Lecture notes: a nanobody against a thioredoxin fold domain-containing protein

The target is the thioredoxin fold domain-containing protein from Chitinophagaceae, possibly one domain of it.

Target sequence: MAAAKILKKPLMLDFTGINCVNCREFESKIWVNGEVMKRMKNDFVVASLFCDYDDEELPDTEKFYSDLLGAKVETVGDKNEHFQQKLIRASGQPNYVFINTDEKLLAPQGYGYDATKGPQDFIDNLEKVKAAFLK

Starting nanobody, the first parent sequence, numbered sequentially along the chain: DVQLVESGGGLVQPGGSLRLSCAASGDILDFILMGWYRQAPGKQRELVATIFLVGLTLYADSVKGRFTISRDNAKNTVYLQMNSLRPEDTAVYYCNAAEDLTPDGPNAYWGQGTLVTVSS

Here is the predicted structure of the unmutated complex.
Amino acid sequence: MAAAKILKKPLMLDFTGINCVNCREFESKIWVNGEVMKRMKNDFVVASLFCDYDDEELPDTEKFYSDLLGAKVETVGDKNEHFQQKLIRASGQPNYVFINTDEKLLAPQGYGYDATKGPQDFIDNLEKVKAAFLK
Amino acid sequence: DVQLVESGGGLVQPGGSLRLSCAASGDILDFILMGWYRQAPGKQRELVATIFLVGLTLYADSVKGRFTISRDNAKNTVYLQMNSLRPEDTAVYYCNAAEDLTPDGPNAYWGQGTLVTVSS
């Protein structure tokens, strides 16, 4: 039994991009919903990771070849993209990944962009994650 | 396989500081996260601090503002800077590392621990 949790809320990793059209579309269609925003603000610790942030180069000691990306990791954006693939074995943004305080994924897959889904679908996912966190 | 070796523990007075080190035999860039747990006698092991591959850090409420986790990739080492130490921080501190966070994935790698005693 996990007697002490480091977070009182699940961690929500927002894999996103500065120039990511689908990310902006998701935000404009989903995040603007008051019930979505209320849950994100109150029930999760949210950290955004920009996978196309190439303006900041990594120190030489942090650069490496990523078999997962099939490319060299040279920028902060590259590292974020490598991290996404290592964590859930999936590319593409937006992608929302949920982590428990015992360092385990709360869902086996991230929540990605699907143009056929709306705010209620995301709310249902957030509630499922919250229920998993409380167990 | 992967070996994690903690050092830097010892006896310190309340209000003092210690820096714990965790040296890894493998490349720490291969881990999705590394962290520190602690276990006091008769207590359950608890997570103290985590540093993710991307640099994101998380802390237990009981140590937030007093402890800082950091990473030196060139030395293949993770540190825990512990300031303003209190008697309730007395525990064996363990370094851990994980390559996989899936619920059914392999267990994290663990060091043997280093004892920190905060007592006058």

Nothing here was measured in a laboratory: the structures, and every effect on binding, are a model's predictions.

1. The first variant carried p.Phe52Tyr, in CDR2. In the parent sequence, the binder's Phe52 sat against the target's Leu11, Phe83 and Ile99, an entirely nonpolar group. Once this variant was considered, binding to the target was expected to decrease greatly relative to the parent sequence, which therefore stayed in place. The model gave no reliable placement for Tyr52, so its contacts could not be read. Tyrosine differs from phenylalanine only by a hydroxyl, and a polar group probably suited these nonpolar neighbors poorly.

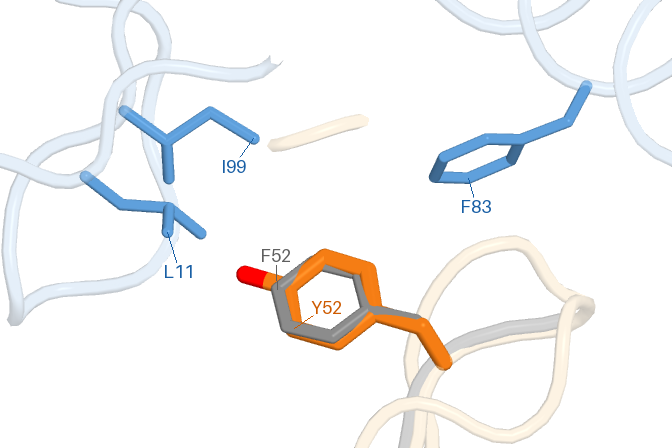
p.Phe52Tyr laid onto the earlier design's pose, with the old side chain in gray, the new one in orange and the target's Leu11, Phe83 and Ile99 in blue. Throughout, dashed lines are the polar contacts of just the one model drawn; the text follows the consensus of the predictions, so the two can differ.

2. The next variant joined two mutations, p.Leu56Tyr/p.Leu101Ile. The binder's Leu56, in CDR2, touched the target's Leu11 and Ala47. Leu101, in CDR3, lay against Leu87, Glu103 and Lys104 and shared a backbone-to-backbone hydrogen bond with Leu105. Of the two, the predicted better binder was the parent sequence, by a wide margin, and it was kept. Neither new side chain could be placed with confidence. Tyrosine is bulkier than leucine and carries a hydroxyl, which may have told against it beside Leu11 and Ala47, but the pair was not separated.

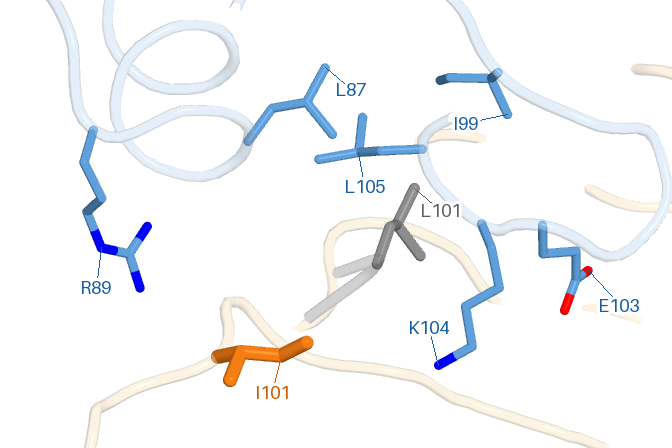
p.Leu101Ile laid onto the earlier design's pose, near the target's Leu87, Arg89, Ile99, Glu103, Lys104 and Leu105.

3. Here the mutation was p.Asn96Tyr, in CDR3. The binder's Asn96 made a hydrogen bond to the target's Glu103. Following the change, the complex with the target was predicted to be more stable, and Tyr96 passed into the parent sequence. Tyr96 also hydrogen-bonded to Glu103, and the binder's Thr50 now packed against that residue. In exchange, Tyr37 lost its hydrogen bond to Glu103, Leu101 its packing there, and Thr102 its backbone hydrogen bond to Lys104. Tyrosine's larger side chain may have helped, but the contacts alone do not account for the gain.

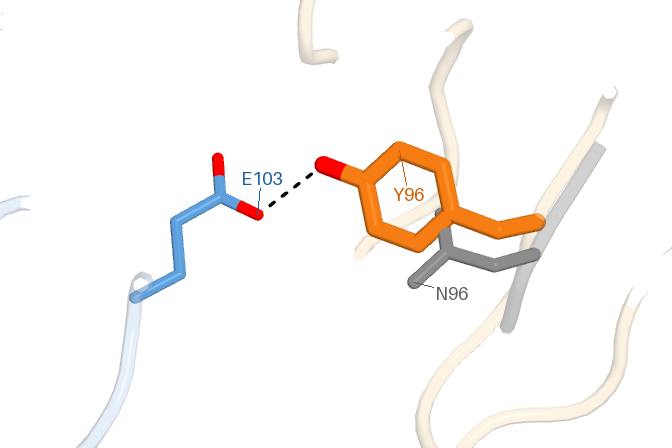
p.Asn96Tyr beside the target's Glu103.

4. The same position was then changed by p.Tyr96Phe, starting from a tyrosine that hydrogen-bonded to the target's Glu103. This mutation was predicted to make binding weaker, and Tyr96 stayed. Phe96 made only marginal contact with Glu103, although the binder's Leu101 gained packing on Lys104 and Thr102 a backbone hydrogen bond to the same lysine. Phenylalanine keeps the ring but lacks the hydroxyl, so in this parent sequence the polar contact with Glu103 was probably worth more than the ring alone.

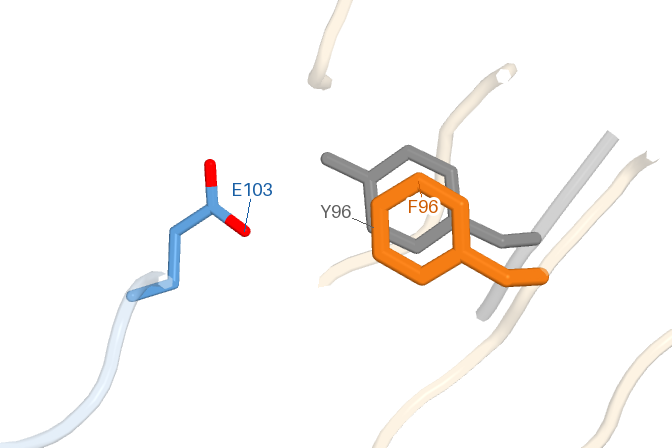
p.Tyr96Phe beside the target's Glu103.

5. Two CDR1 mutations came together in p.Phe31Met/p.Leu33Asp. The binder's Phe31 had only grazed the target's Lys86, while Leu33 packed against Glu103. The binder was altered at both places, and its grip on the target was predicted to be greatly loosened; the parent sequence was retained. The model could not settle where either new side chain would lie. Asp33 would bring a negative charge towards the negatively charged Glu103, and repulsion is a likely part of the loss, though the share due to Met31 is unknown.

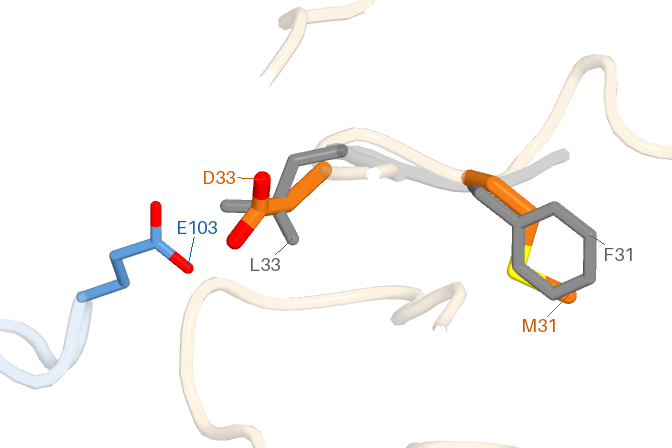
p.Leu33Asp and p.Phe31Met laid onto the earlier design's pose, with the target's Glu103.

6. Position 56 returned in p.Leu56Tyr/p.Leu58Tyr, both in CDR2. The binder's Leu56 packed on the target's Leu11 and Ala47, and Leu58 brushed Leu7 and Leu11. For this variant, predicted target affinity versus the parent sequence was much lower, so neither tyrosine was carried forward. No trustworthy position emerged for either. Two larger, more polar side chains beside small and nonpolar target residues may have been hard to accommodate, but the variant does not show which mattered more.

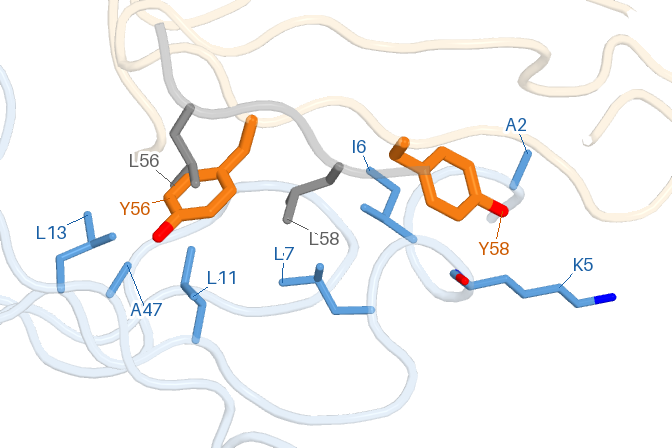
p.Leu56Tyr and p.Leu58Tyr near the target's Ala2, Lys5, Ile6, Leu7, Leu11, Leu13 and Ala47.

7. A single mutation, p.Leu56His, tested the same CDR2 position alone. The leucine it replaced still lay against the target's Leu11 and Ala47. With histidine there, binding was expected to fall far below that of the parent sequence, and Leu56 was kept. The pose of His56 was too uncertain to interpret. Histidine is polar, and that probably made it a poor partner for this nonpolar patch.

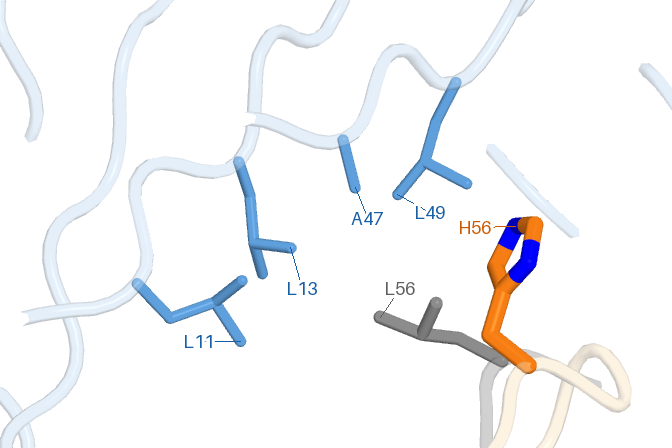
p.Leu56His laid onto the earlier design's pose, near the target's Leu11, Leu13, Ala47 and Leu49.

8. Attention moved to CDR3 with p.Pro103Val. The binder's Pro103 had made slight contact with the target's Lys104 and Leu105. Of the two, the better predicted binder was the variant, and Val103 joined the parent sequence. Val103 packed on Leu105 and Pro108. Elsewhere in the binder, Tyr96 gained packing on Glu103, Glu99 a backbone hydrogen bond to Lys86, and Leu101 packing on Ile99, while Leu101 lost its backbone hydrogen bond with Leu105. The likely reason is the fuller nonpolar contact made by valine.

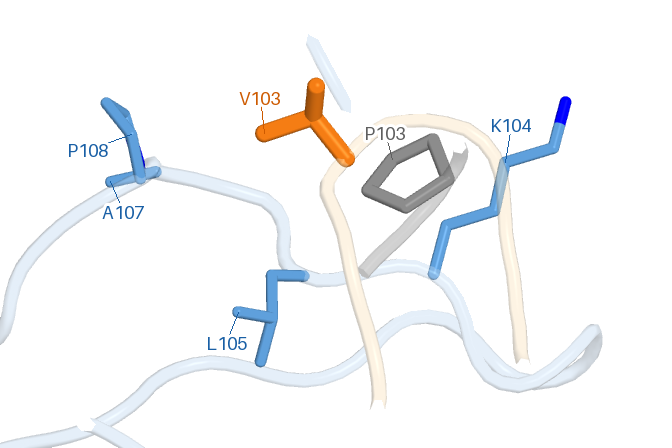
p.Pro103Val near the target's Lys104, Leu105, Ala107 and Pro108.

9. Three mutations were combined in p.Leu56Gly/p.Leu58Ile/p.Glu99Tyr. In the parent sequence, the binder's Leu56 touched the target's Leu11, Leu58 touched Leu7, and Glu99 made a backbone hydrogen bond to Lys86. The complex was predicted to be far less stable, and none of the three was kept. All three new residues lacked a dependable pose. Glycine has no side chain with which to replace leucine's nonpolar contact, a plausible contribution, but the three effects cannot be told apart.

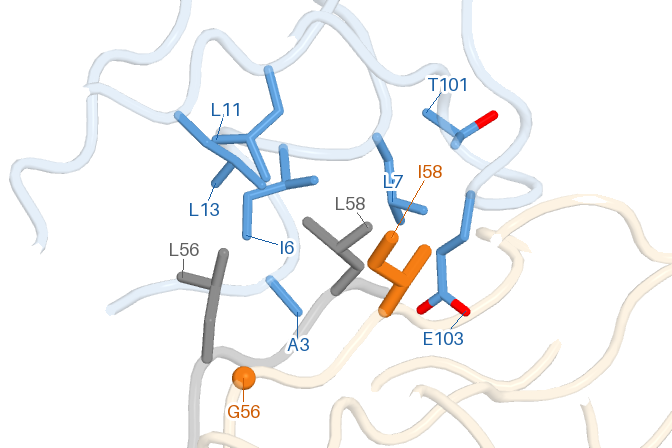
p.Leu58Ile and p.Leu56Gly near the target's Ala3, Ile6, Leu7, Leu11, Leu13, Thr101 and Glu103.

10. The variant p.Tyr96Asn/p.Asp104Glu changed two CDR3 residues. The binder's Tyr96 both hydrogen-bonded to and packed on the target's Glu103; Asp104 lightly touched Lys104. Together the mutations were predicted to make binding much weaker, and the parent sequence stood. Asn96 scarcely reached Glu103 and Glu104 held no steady contact, although the binder's Tyr37 regained a hydrogen bond to Glu103. The smaller Asn96 may explain part of the loss; the effect of Glu104 was not isolated.

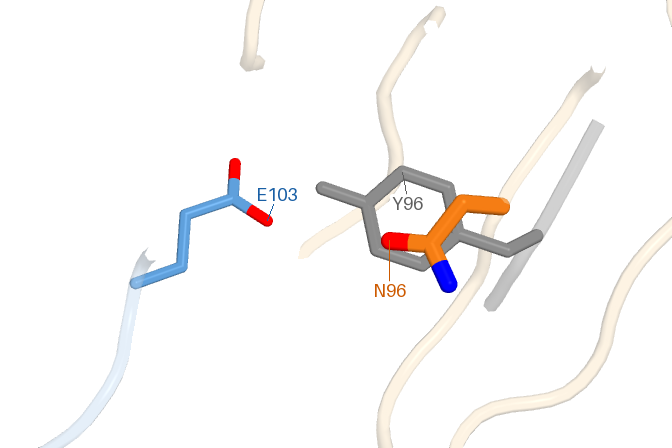
p.Tyr96Asn beside the target's Glu103.

11. In CDR1, p.Ile32Leu replaced a residue that packed on the target's Phe83, Lys86 and Leu87. The binder was altered, yet its predicted grip on the target was kept about as it was, and the parent sequence continued with Ile32. Leu32 touched the same three residues. Isoleucine and leucine are equal in size and both nonpolar, which probably explains why the exchange mattered so little.

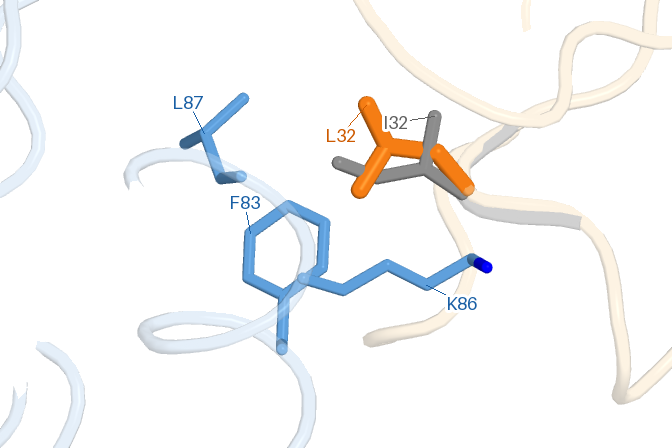
p.Ile32Leu near the target's Phe83, Lys86 and Leu87.

12. Position 103 was revisited with p.Val103Ala, in CDR3. The binder's Val103 packed on the target's Leu105 and Pro108. For this variant, predicted target affinity versus the parent sequence was lower, and valine was retained. Ala103 met only the edge of Lys104. The binder's Leu101 regained its backbone hydrogen bond with Leu105 but lost Ile99, while the backbone hydrogen bonds from Glu99 to Lys86 and from Thr102 to Leu105 disappeared. Alanine is smaller, so lost nonpolar contact is the likely cause.

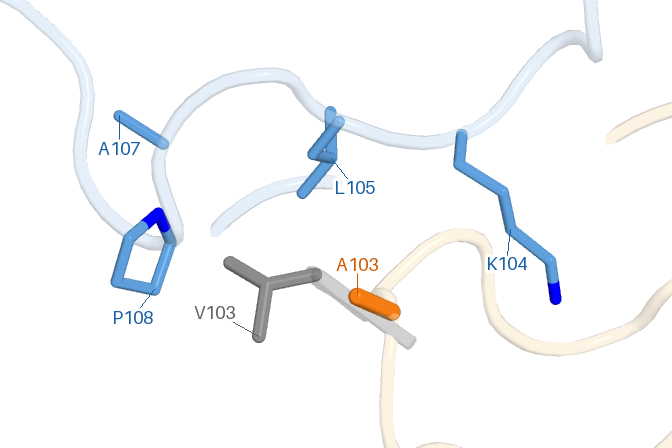
p.Val103Ala near the target's Lys104, Leu105, Ala107 and Pro108.

13. The pair p.Ile32Val/p.Asp104Glu touched CDR1 and CDR3. The binder's Ile32 packed on the target's Phe83, Lys86 and Leu87, and Asp104 was barely in contact with Lys104. With both changes, binding was expected to decrease relative to the parent sequence, which was kept. Val32 still met Phe83 and Lys86 but not Leu87, and Glu104 had no lasting contact. Backbone hydrogen bonds from Glu99 and Thr102 were lost, as was Val103's packing on Leu105. Valine's smaller size may have cost the Leu87 contact, but the two mutations were not separated.

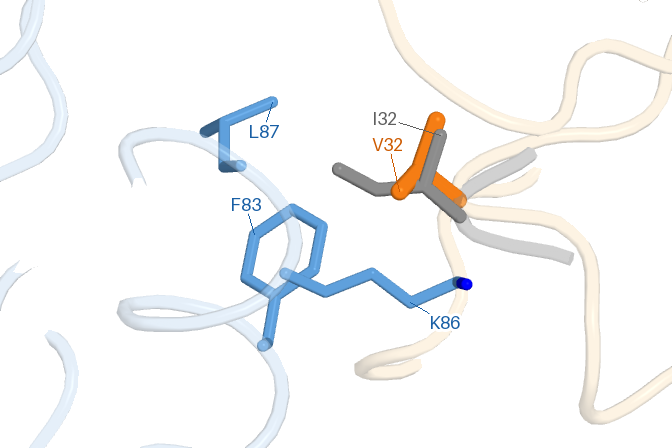
p.Ile32Val near the target's Phe83, Lys86 and Leu87.

14. Three mutations arrived together: p.Leu29Ile/p.Leu53Met/p.Tyr96Ser. The binder's Leu29 packed on the target's Glu62, Leu53 on Phe83, and Tyr96 on Glu103, with a hydrogen bond as well. Of the two, the variant was the better predicted binder, and all three changes were carried forward. Ile29 added Phe64. Met53 packed on His82, Phe83 and Lys86 and made a backbone hydrogen bond to Lys79. The binder's Asp30 gained a hydrogen bond to His82 and a salt bridge with Lys86. Ser96 had no steady contact, so the new contacts elsewhere probably outweighed that loss.

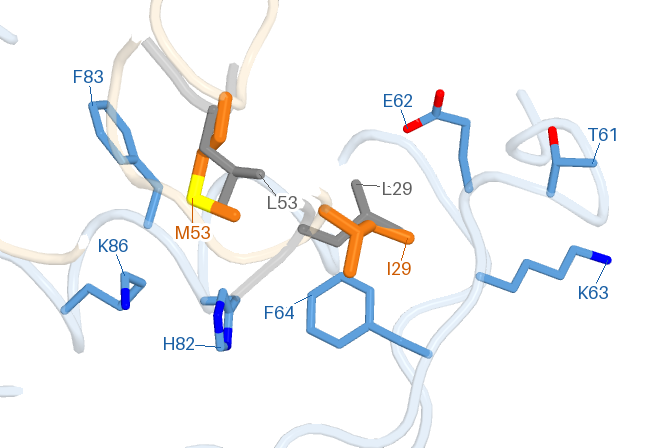
p.Leu53Met and p.Leu29Ile near the target's Thr61, Glu62, Lys63, Phe64, His82, Phe83 and Lys86.

15. Next came p.Leu58Ile/p.Leu101Val, in CDR2 and CDR3. The binder's Leu58 skimmed the target's Ile6 and Leu11, while Leu101 packed on Leu87, Ile99, Glu103 and Leu105. The complex was predicted to be more stable, and both mutations entered the parent sequence. Ile58 now packed on Thr101, but the smaller Val101 kept only Leu105. Binder residues Tyr37, Leu47 and Asp61 gained packing on Glu103, Asp102 and Lys8 respectively; Asp100 lost a salt bridge with Lys86. With contacts both won and lost, they do not clearly explain the improvement.

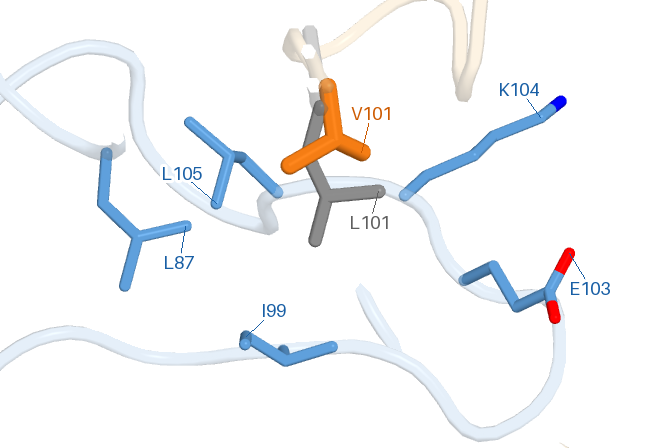
p.Leu101Val near the target's Leu87, Ile99, Glu103, Lys104 and Leu105.

16. The variant p.Leu33Tyr/p.Ile58Tyr placed tyrosines in CDR1 and CDR2. The binder's Leu33 packed on the target's Glu103, and Ile58 on Thr101. These mutations were predicted to make binding much weaker, and neither was kept. Tyr33 packed on Glu103 and hydrogen-bonded to it, and Tyr58 touched Leu7 and Thr101. Val101 gained packing on Glu103, while Tyr37 and Leu47 lost theirs. These contacts do not explain so large a fall.

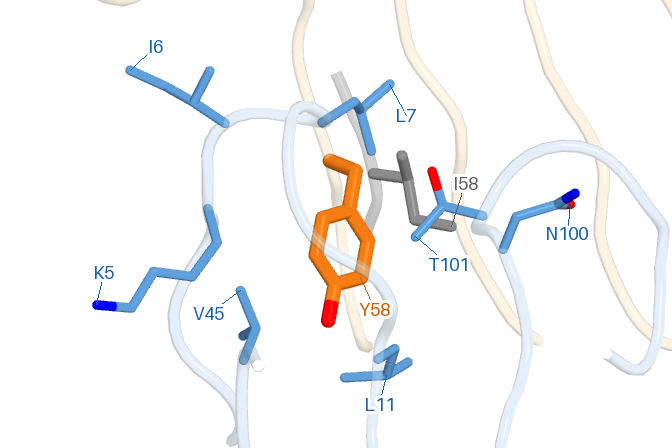
p.Ile58Tyr near the target's Lys5, Ile6, Leu7, Leu11, Val45, Asn100 and Thr101.

The overall best was the parent sequence left standing after this last comparison. It carried Ile29, Met53, Ile58, Ser96, Val101 and Val103, and was predicted to bind far better than the starting nanobody.

Final sequence: DVQLVESGGGLVQPGGSLRLSCAASGDIIDFILMGWYRQAPGKQRELVATIFMVGLTIYADSVKGRFTISRDNAKNTVYLQMNSLRPEDTAVYYCSAAEDVTVDGPNAYWGQGTLVTVSS

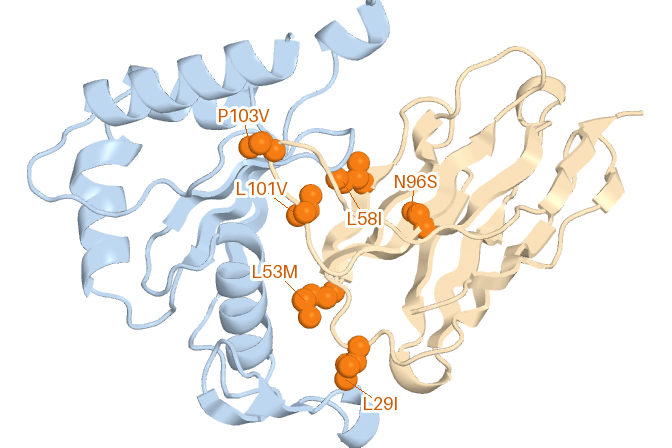
The whole final complex, with the target in pale blue, the binder in pale orange and the side chains that differ from the start as orange spheres.

What the predictions favor, then, is a binder with a nonpolar core and a few well-placed polar contacts. Phe52 served the patch formed by the target's Phe83 and Ile99, and adding a hydroxyl there was costly. Leu56 belonged beside Ala47: histidine alone was strongly unfavorable, and tyrosine and glycine appeared only in variants that did much worse, always in company. Position 32 accepted isoleucine or leucine against Phe83, Lys86 and Leu87; valine was less promising, but was tested only in a pair. At position 103, valine was preferred to both proline and alanine, facing Leu105 and Pro108.

Around the target's Glu103, an added acid is best avoided, as Asp33 suggests without proving it. Leu33 is the safer choice, since Tyr33 also fared badly, again in a pair. Position 96 depended on its surroundings: tyrosine was favored over asparagine and phenylalanine early on, yet serine was tolerated once Ile29 and Met53 were present. The binder's Asp30 offered a charge partner for Lys86.

Other lessons stay tentative. Ile29 and Met53 succeeded together, as did Ile58 and Val101, so no single member can be credited. Ile58 had also appeared in a much poorer triple, and tyrosine at 58 in two much poorer pairs. Glutamate at 104 featured only in weaker variants, never alone, so keeping Asp104 is the cautious choice.